An exposed β-strand poses a particular chemical problem for a binder: its backbone needs hydrogen-bond partners in the right register, while the side chains on either face need neighbors of suitable size and polarity. The target here, an HK97-gp10 family putative phage morphogenesis protein from Senegalimassilia anaerobia, offers such a strand, flanked by helices bearing both greasy and charged residues.

Target sequence: MTVIVNEDNSDEWGRLFESSLRRALEEVGQVAEGYAKRLCPVDTGRLRNSITHVTGYGAKAVYIGTNVEYARYVEMGTSRHKEQPYLRPAAQNHIGQYRAIIENELRNG

Starting minibinder, 82 residues: QSLLEAFLDRIDDTMDRRSRLFFFRGRGGDDDDDEEEDEDDDDVELFAWKFLADEDDDDDEEEIRRAAKALAKAIRKKMRRQ

The predicted pose of the binder on its target:
């Protein structure tokens, strides 16, 4: 969100709202990472332990992900194994909570 | 404030419709890491979900590459502890 007071603010105002959004997205990432770890179906913990979040440059995106080579086959399935999603539901099943996190930070931050 | 409310309503839609699954494979980048490069400079294979993208350059290759590097670094740091 940007509050436009005038058009020539080059501008600490934009930086302030960006900081609030960045903090909000970091919290969203932490929460989403937690959900993904809890949903992760593998027993050894290698995949679960590798699940991590970052926020994008400019505070516009959250990424949750992993470097484990078989992660995509778990998420999406193969011809032999049915999908067992963990990243998608972490991102998509809690949108109300993520909106509340962002709303709180932007209103109070 | 109706602008804030409109933005928050947009976020709901963006999270549902603009979230995307990414697979990235590549080297770790341009050597801004120093003597530790040989331990963590191998192939970077990342599988990630991007959400809350703000709009239409949703496949900006440079943003994705930077996010992949940041994820890879964060994962290496986490796994190094245990």
């Amino acid at each position: 969100m940007t509050v436009i007071v005038n058009e020539d603010n080059s501008d600490e105002w934009g930086r302030l709202f960006e900081s609030s959004l960045r903090r909000a997205l970091e919290e969203v990432g932490q929460v989403a990472e937690g959900y993904a770890k809890r949903l992760c179906p593998v027993d050894t913990g290698r995949l679960r332990n590798s699940i991590t979040h970052v926020t994008g440059y400019g505070a516009k995106a959250v990424y949750i992900g992993t470097n484990v080579e078989y992660a995509r086959y778990v998420e999406m399935g193969t011809s032999r194994h049915k999908e067992q999603p963990y990243l998608r539901p972490a991102a998509q099943n809690h949108i109300g909570q993520y909106r509340a996190i962002i709303e709180n930070e932007l209103r109070n931050g | 404030q109706s602008l804030l409310e409109a933005f928050l309503d947009r976020i709901d839609d963006t999270m549902d419709r603009r979230s995307r699954l990414f697979f990235f494979r590549g080297r770790g980048g341009d050597d801004d890491d120093d003597e530790e490069e040989d331990e963590d400079d191998d192939d970077v294979e990342l599988f990630a979900w991007k959400f809350l993208a703000d709009e239409d350059d949703d496949d900006d290759e440079e943003e994705i590459r930077r996010a992949a590097k940041a994820l890879a670094k964060a994962i290496r740091k986490k796994m190094r502890r245990q």

All structures and outcomes were computed rather than measured, with each change judged by how a structure prediction model scored the interface.

In the starting design, the binder's second strand paired with target V62, I64 and T66 through the backbones of F51, W49 and F47. Its first helix lay against the target's last helix, with a salt bridge from binder D12 to target R99. Its second helix set L71 and I75 against the target sheet around T52. This design served as the first lead, and each mutant was built on the current lead and compared with it.

The first mutant, F51R/I75F, was predicted to bind far worse, and the model could not place it reliably. Binder F51 had sat among target V28, V62, I64, A91 and Y98, a largely nonpolar pocket where burying a charge should be costly. A ring at 75 may also have crowded target T52, T66 and N67, though the two effects cannot be separated.

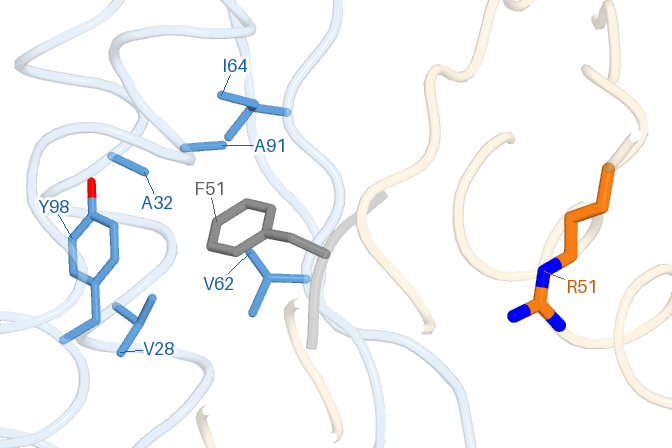
F51R laid onto the earlier design's pose near target V28, V62, I64 and Y98, with the old side chain gray, the new one orange and target residues blue. In every panel, a dashed line is a polar contact in that particular model; a bond that most other predictions lack is treated as absent in the text.

With A48K/L71Y, predicted affinity fell steeply, again leaving no trustworthy binding mode. Binder A48 had only grazed target I64, G65 and L87, while L71 had rested on target T52, H53 and V54. Both replacements are larger and more polar, and either may have been hard to fit against the sheet.

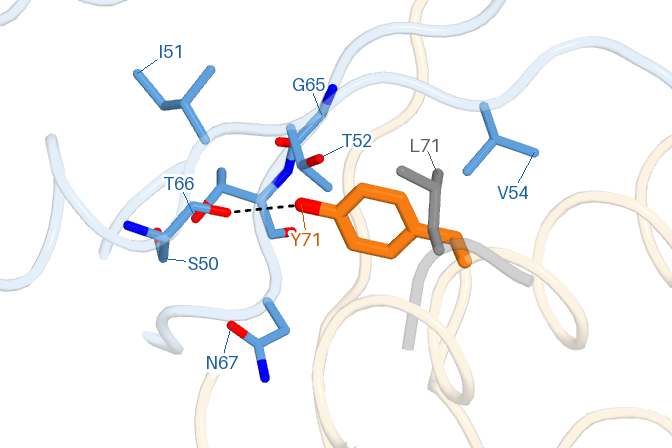
L71Y beside target T52, V54, G65 and T66.

L71S/M79H was inferior by the score. Serine kept only a faint touch on target T52 and V54, and histidine held none of methionine's contacts with target N49 and S50. Binder K78 also lost its hydrogen bond to target T52. The second helix had probably given up too much nonpolar contact.

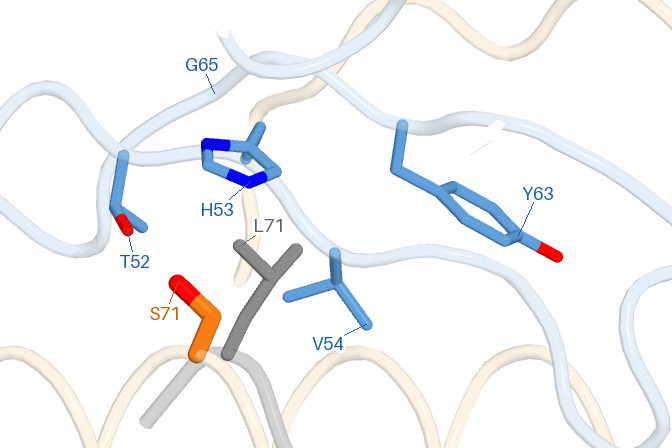
L71S with target T52, H53 and V54.

L46S/F47R/D54L was expected to reduce affinity, and its placement was uncertain. The edits removed binder L46 from beside target N67, the F47 ring from a patch spanning target A71 to L87, and the salt bridge between binder D54 and target K60. An arginine at 47 might also be repelled by target R72, but no single cause could be isolated.

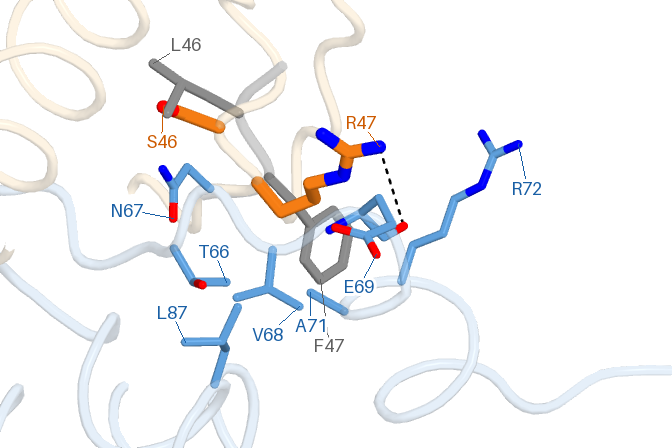
F47R and L46S near target T66, N67, R72 and L87.

D16E/F47Y was predicted to be tolerated, with little change either way. Tyrosine stayed against target A71, R72 and L87 and hydrogen-bonded to the R72 backbone, but the strand bond to target T66 and the contacts with E75 and M76 disappeared. Binder position 16 remained marginal. Gains and losses may have cancelled, and the lead stood.

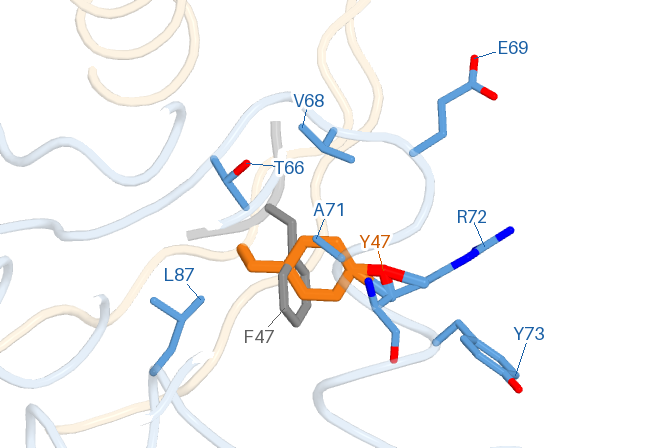
F47Y among target T66, A71, R72 and L87.

Predicted affinity was also about level for F47Y/L52K, which was not kept. This time tyrosine retained the backbone bond to target T66 and lay against R72, E75 and L87. Binder L52 had made only glancing contacts, so lysine had little to disrupt. Neither tyrosine mutant suggested a net benefit from the added hydroxyl.

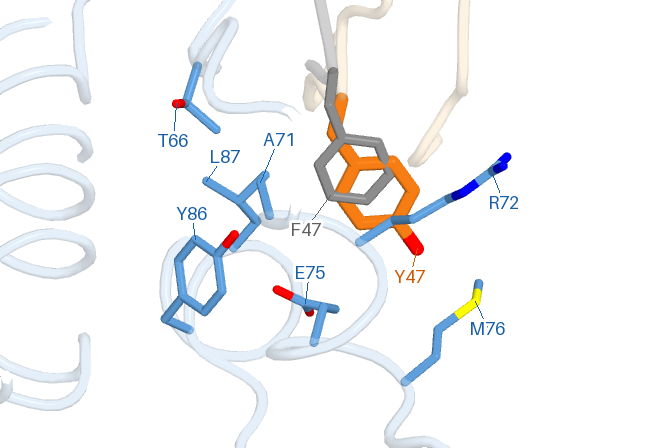
F47Y with target T66, R72, E75 and L87.

F51L/A74K was predicted to be advantageous and became the current lead. Leucine preserved the backbone bond to target V62 and contacts with V62, A91 and Y98, while letting go of V28 and I64. The pocket thus seemed to accept a smaller hydrophobe. At binder position 74, where alanine had scarcely reached the target, lysine lay along target T52 and hydrogen-bonded to the H53 backbone. That added reach is a plausible source of the gain, although the edits were only tested together.

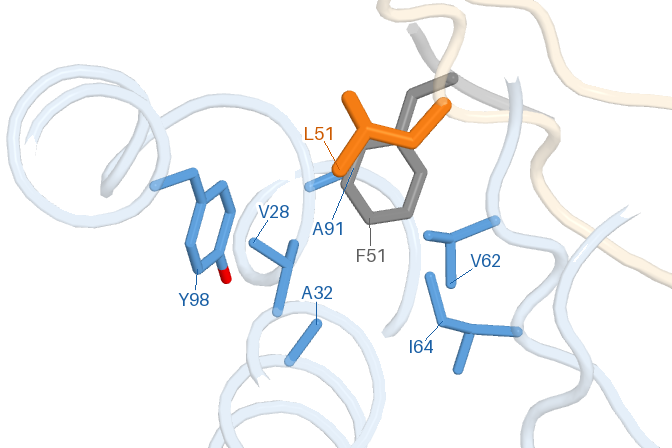
F51L among target V28, V62, I64, A91 and Y98.

F22P/D57L was predicted to be damaging. Proline lost the contact that binder F22 had made with target Y63, and its lack of an amide hydrogen may have disturbed the binder's first strand. Neighboring binder L21 also came off target M76. Neither residue at binder position 57 touched the target consistently, so the contacts say little about that edit.

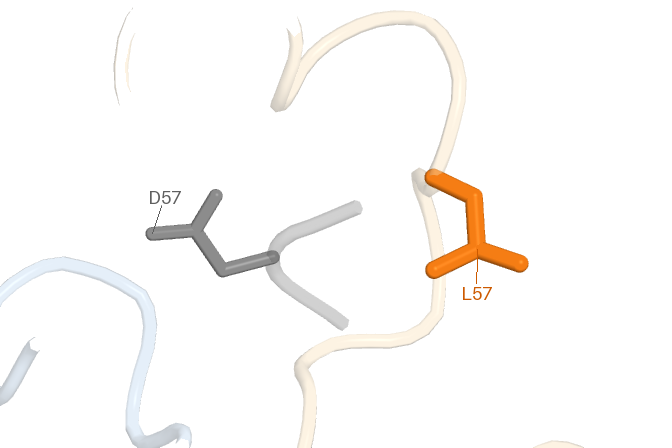
D57L, with the old binder laid onto the new pose and no target residue close enough to be drawn.

Predicted affinity dropped with F7L/K50I. Binder F7 had spanned target F17, L21 and L106, whereas leucine reached only F17. Binder K50 had stretched across target A61 and Y63, and isoleucine kept only Y63. Both side chains appear to have been too short to cover the same surface.

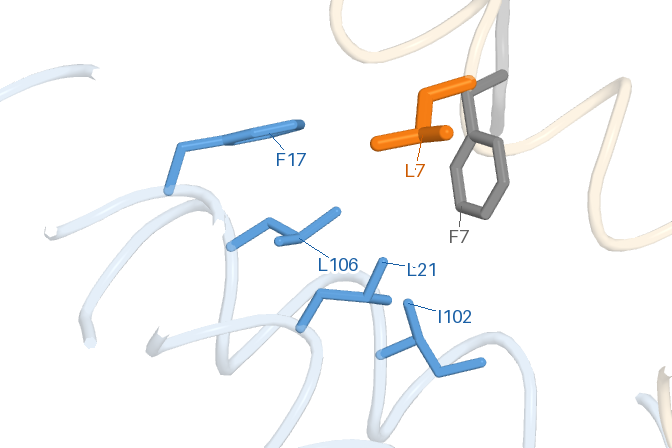
F7L near target F17, L21, I102 and L106.

E45N/I75S was predicted to bind worse. Serine formed hydrogen bonds to target N67 and the S50 backbone, but surrendered isoleucine's contacts with target T52 and T66. Binder position 45 stayed at the fringe, near target T66, N67 and E69, while losing its charge. The contacts did not reveal which edit mattered more.

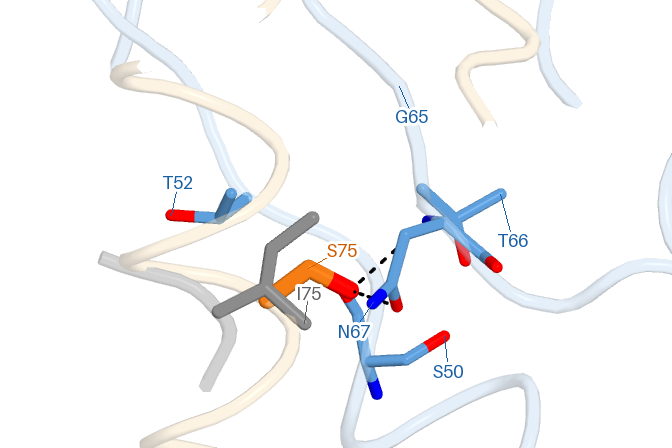
I75S beside target S50, T52, T66 and N67.

L46V/F47T was superior by the score and took over as the current lead. Threonine kept the backbone bond to target T66 and a contact with R72, but shed the ring's contacts with A71, E75, M76 and L87. Valine, like leucine, only brushed target T66 and N67. The contacts do not explain the gain. One possibility is that these β-branched residues, which favor extended backbones, steadied the pairing strand.

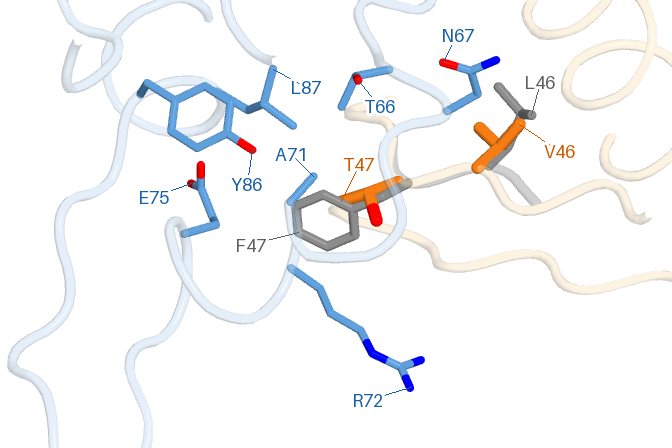
F47T and L46V near target T66, N67, A71 and R72.

D16R/F22L/A70R was expected to enhance affinity, and all three edits were carried forward. Binder R70 reached well beyond the old alanine, lying on target V54 and Y57 and hydrogen-bonding to the T55 backbone. Binder R16 settled against target I95, and L22 maintained the contact with target Y63. Arginine can offer both a nonpolar stem and a hydrogen-bonding tip, which may have helped here, but the credit belongs to the set.

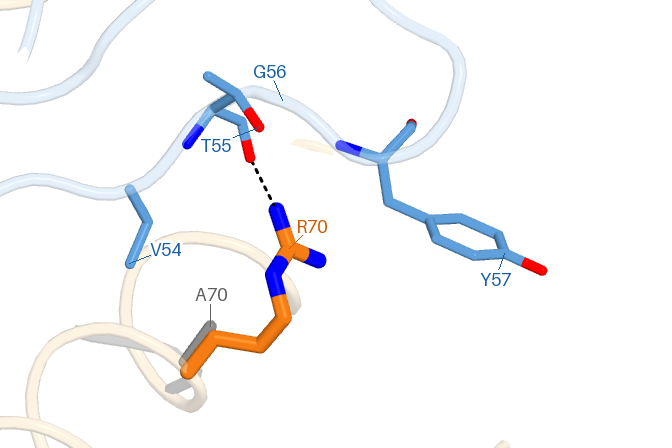
A70R with target V54, T55, G56 and Y57.

For L71F/K74L, predicted affinity fell sharply. Phenylalanine touched more of the target, adding Y63 and I64, but leucine at 74 lost both the hydrogen bond to the target H53 backbone and the contact with T52. The ring may have been too bulky, the lost bond may have been important, or both. More contact did not mean a better prediction.

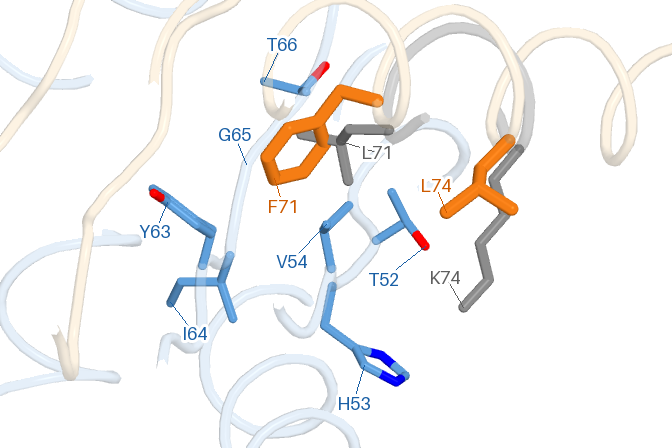
L71F and K74L against target T52, H53, V54, Y63 and I64.

D12E/I75S left predicted affinity essentially unchanged, and the lead was retained. Glutamate preserved the salt bridge to target R99, and serine again hydrogen-bonded to target S50 and N67. Serine at 75 was therefore not always costly. Its earlier setback may have owed something to E45N or to the different lead.

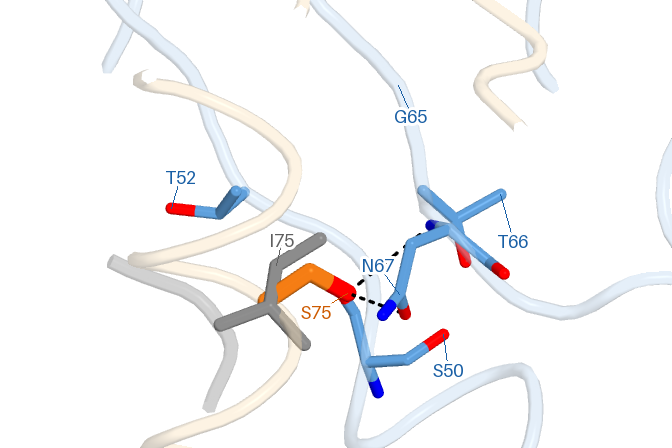
I75S near target S50, T52, G65 and N67.

D12E/M15F was comparable to the current lead by the score and was not adopted. The salt bridge to target R99 survived again. Phenylalanine kept the backbone hydrogen bond to target Q92 and extended the contact from I95 to Y98 and I102. This patch seemed to have room for a ring without rewarding it.

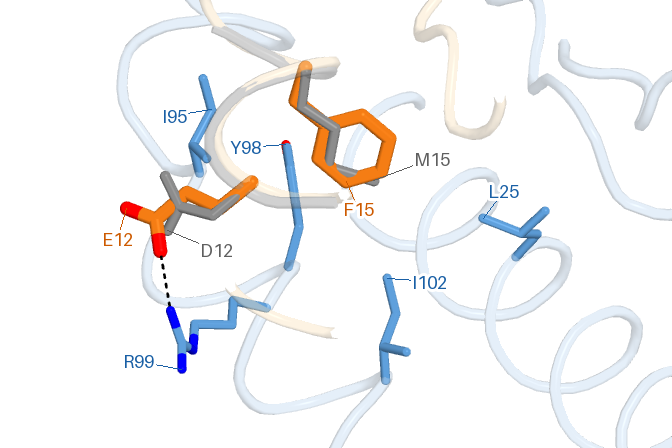
M15F and D12E with target I95, Y98, R99 and I102.

M15F/K50V was predicted to be severely damaging. Phenylalanine again met target I95, Y98 and I102, though without the Q92 bond. Valine at 50 lost target A61, as isoleucine had, and binder A53 lost its backbone pairing with target K60. Since M15F had been tolerated alongside D12E, suspicion falls mainly on K50V, which may have loosened that end of the strand.

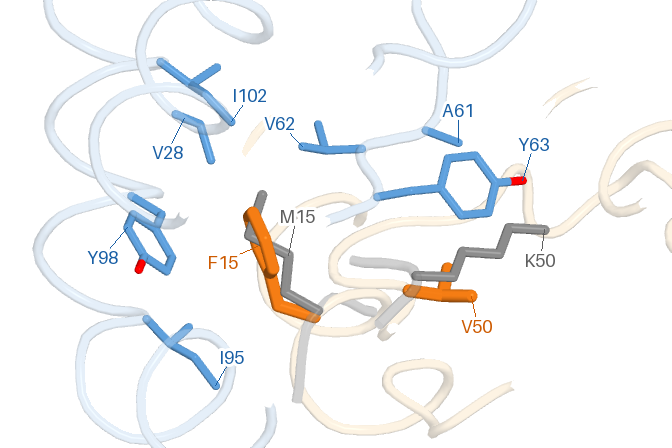
M15F and K50V near target A61, Y63, I95, Y98 and I102.

The best design overall was therefore the D16R/F22L/A70R mutant, which also carried F51L/A74K and L46V/F47T. It was predicted to bind far better than the start, with a confidently modelled interface.

Final sequence: QSLLEAFLDRIDDTMRRRSRLLFFRGRGGDDDDDEEEDEDDDDVEVTAWKLLADEDDDDDEEEIRRAAKRLAKKIRKKMRRQ

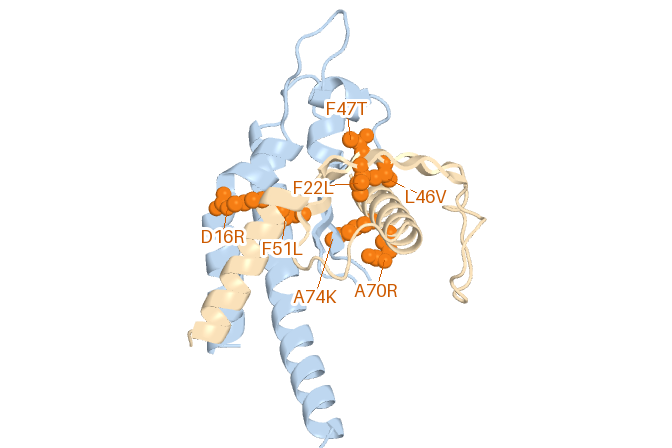
The final complex, with the target pale blue, the binder pale orange and side chains that differ from the start as orange spheres.

For this target, the predictions favor a binder strand that pairs through positions 47, 49, 51 and 53 with target T66, I64, V62 and K60. Along it, they favor β-branched valine and threonine at 46 and 47, a long lysine at 50 across target A61 and Y63, and a hydrophobe such as leucine at 51. Binder W49 lay against target R88, A91 and Q92, but was never varied.

On the binder's first helix, the favored pattern is phenylalanine at 7 against target F17 and L106, an acid at 12 facing target R99, and methionine at 15 and arginine at 16 against target I95. On the second, it is leucine at 71 over target T52 to V54, flanked by R70 and K74, which are long enough to hydrogen-bond to the target backbone. Position 75 can hold isoleucine or, in some settings, serine.

The predictions argue against arginine at binder positions 47 or 51, proline at 22, short branched residues at 50, serine or a ring at 71, leucine at 74 and a ring at 75. Each of these came with other edits, so they are cautions drawn from combinations, and all remain untested by experiment.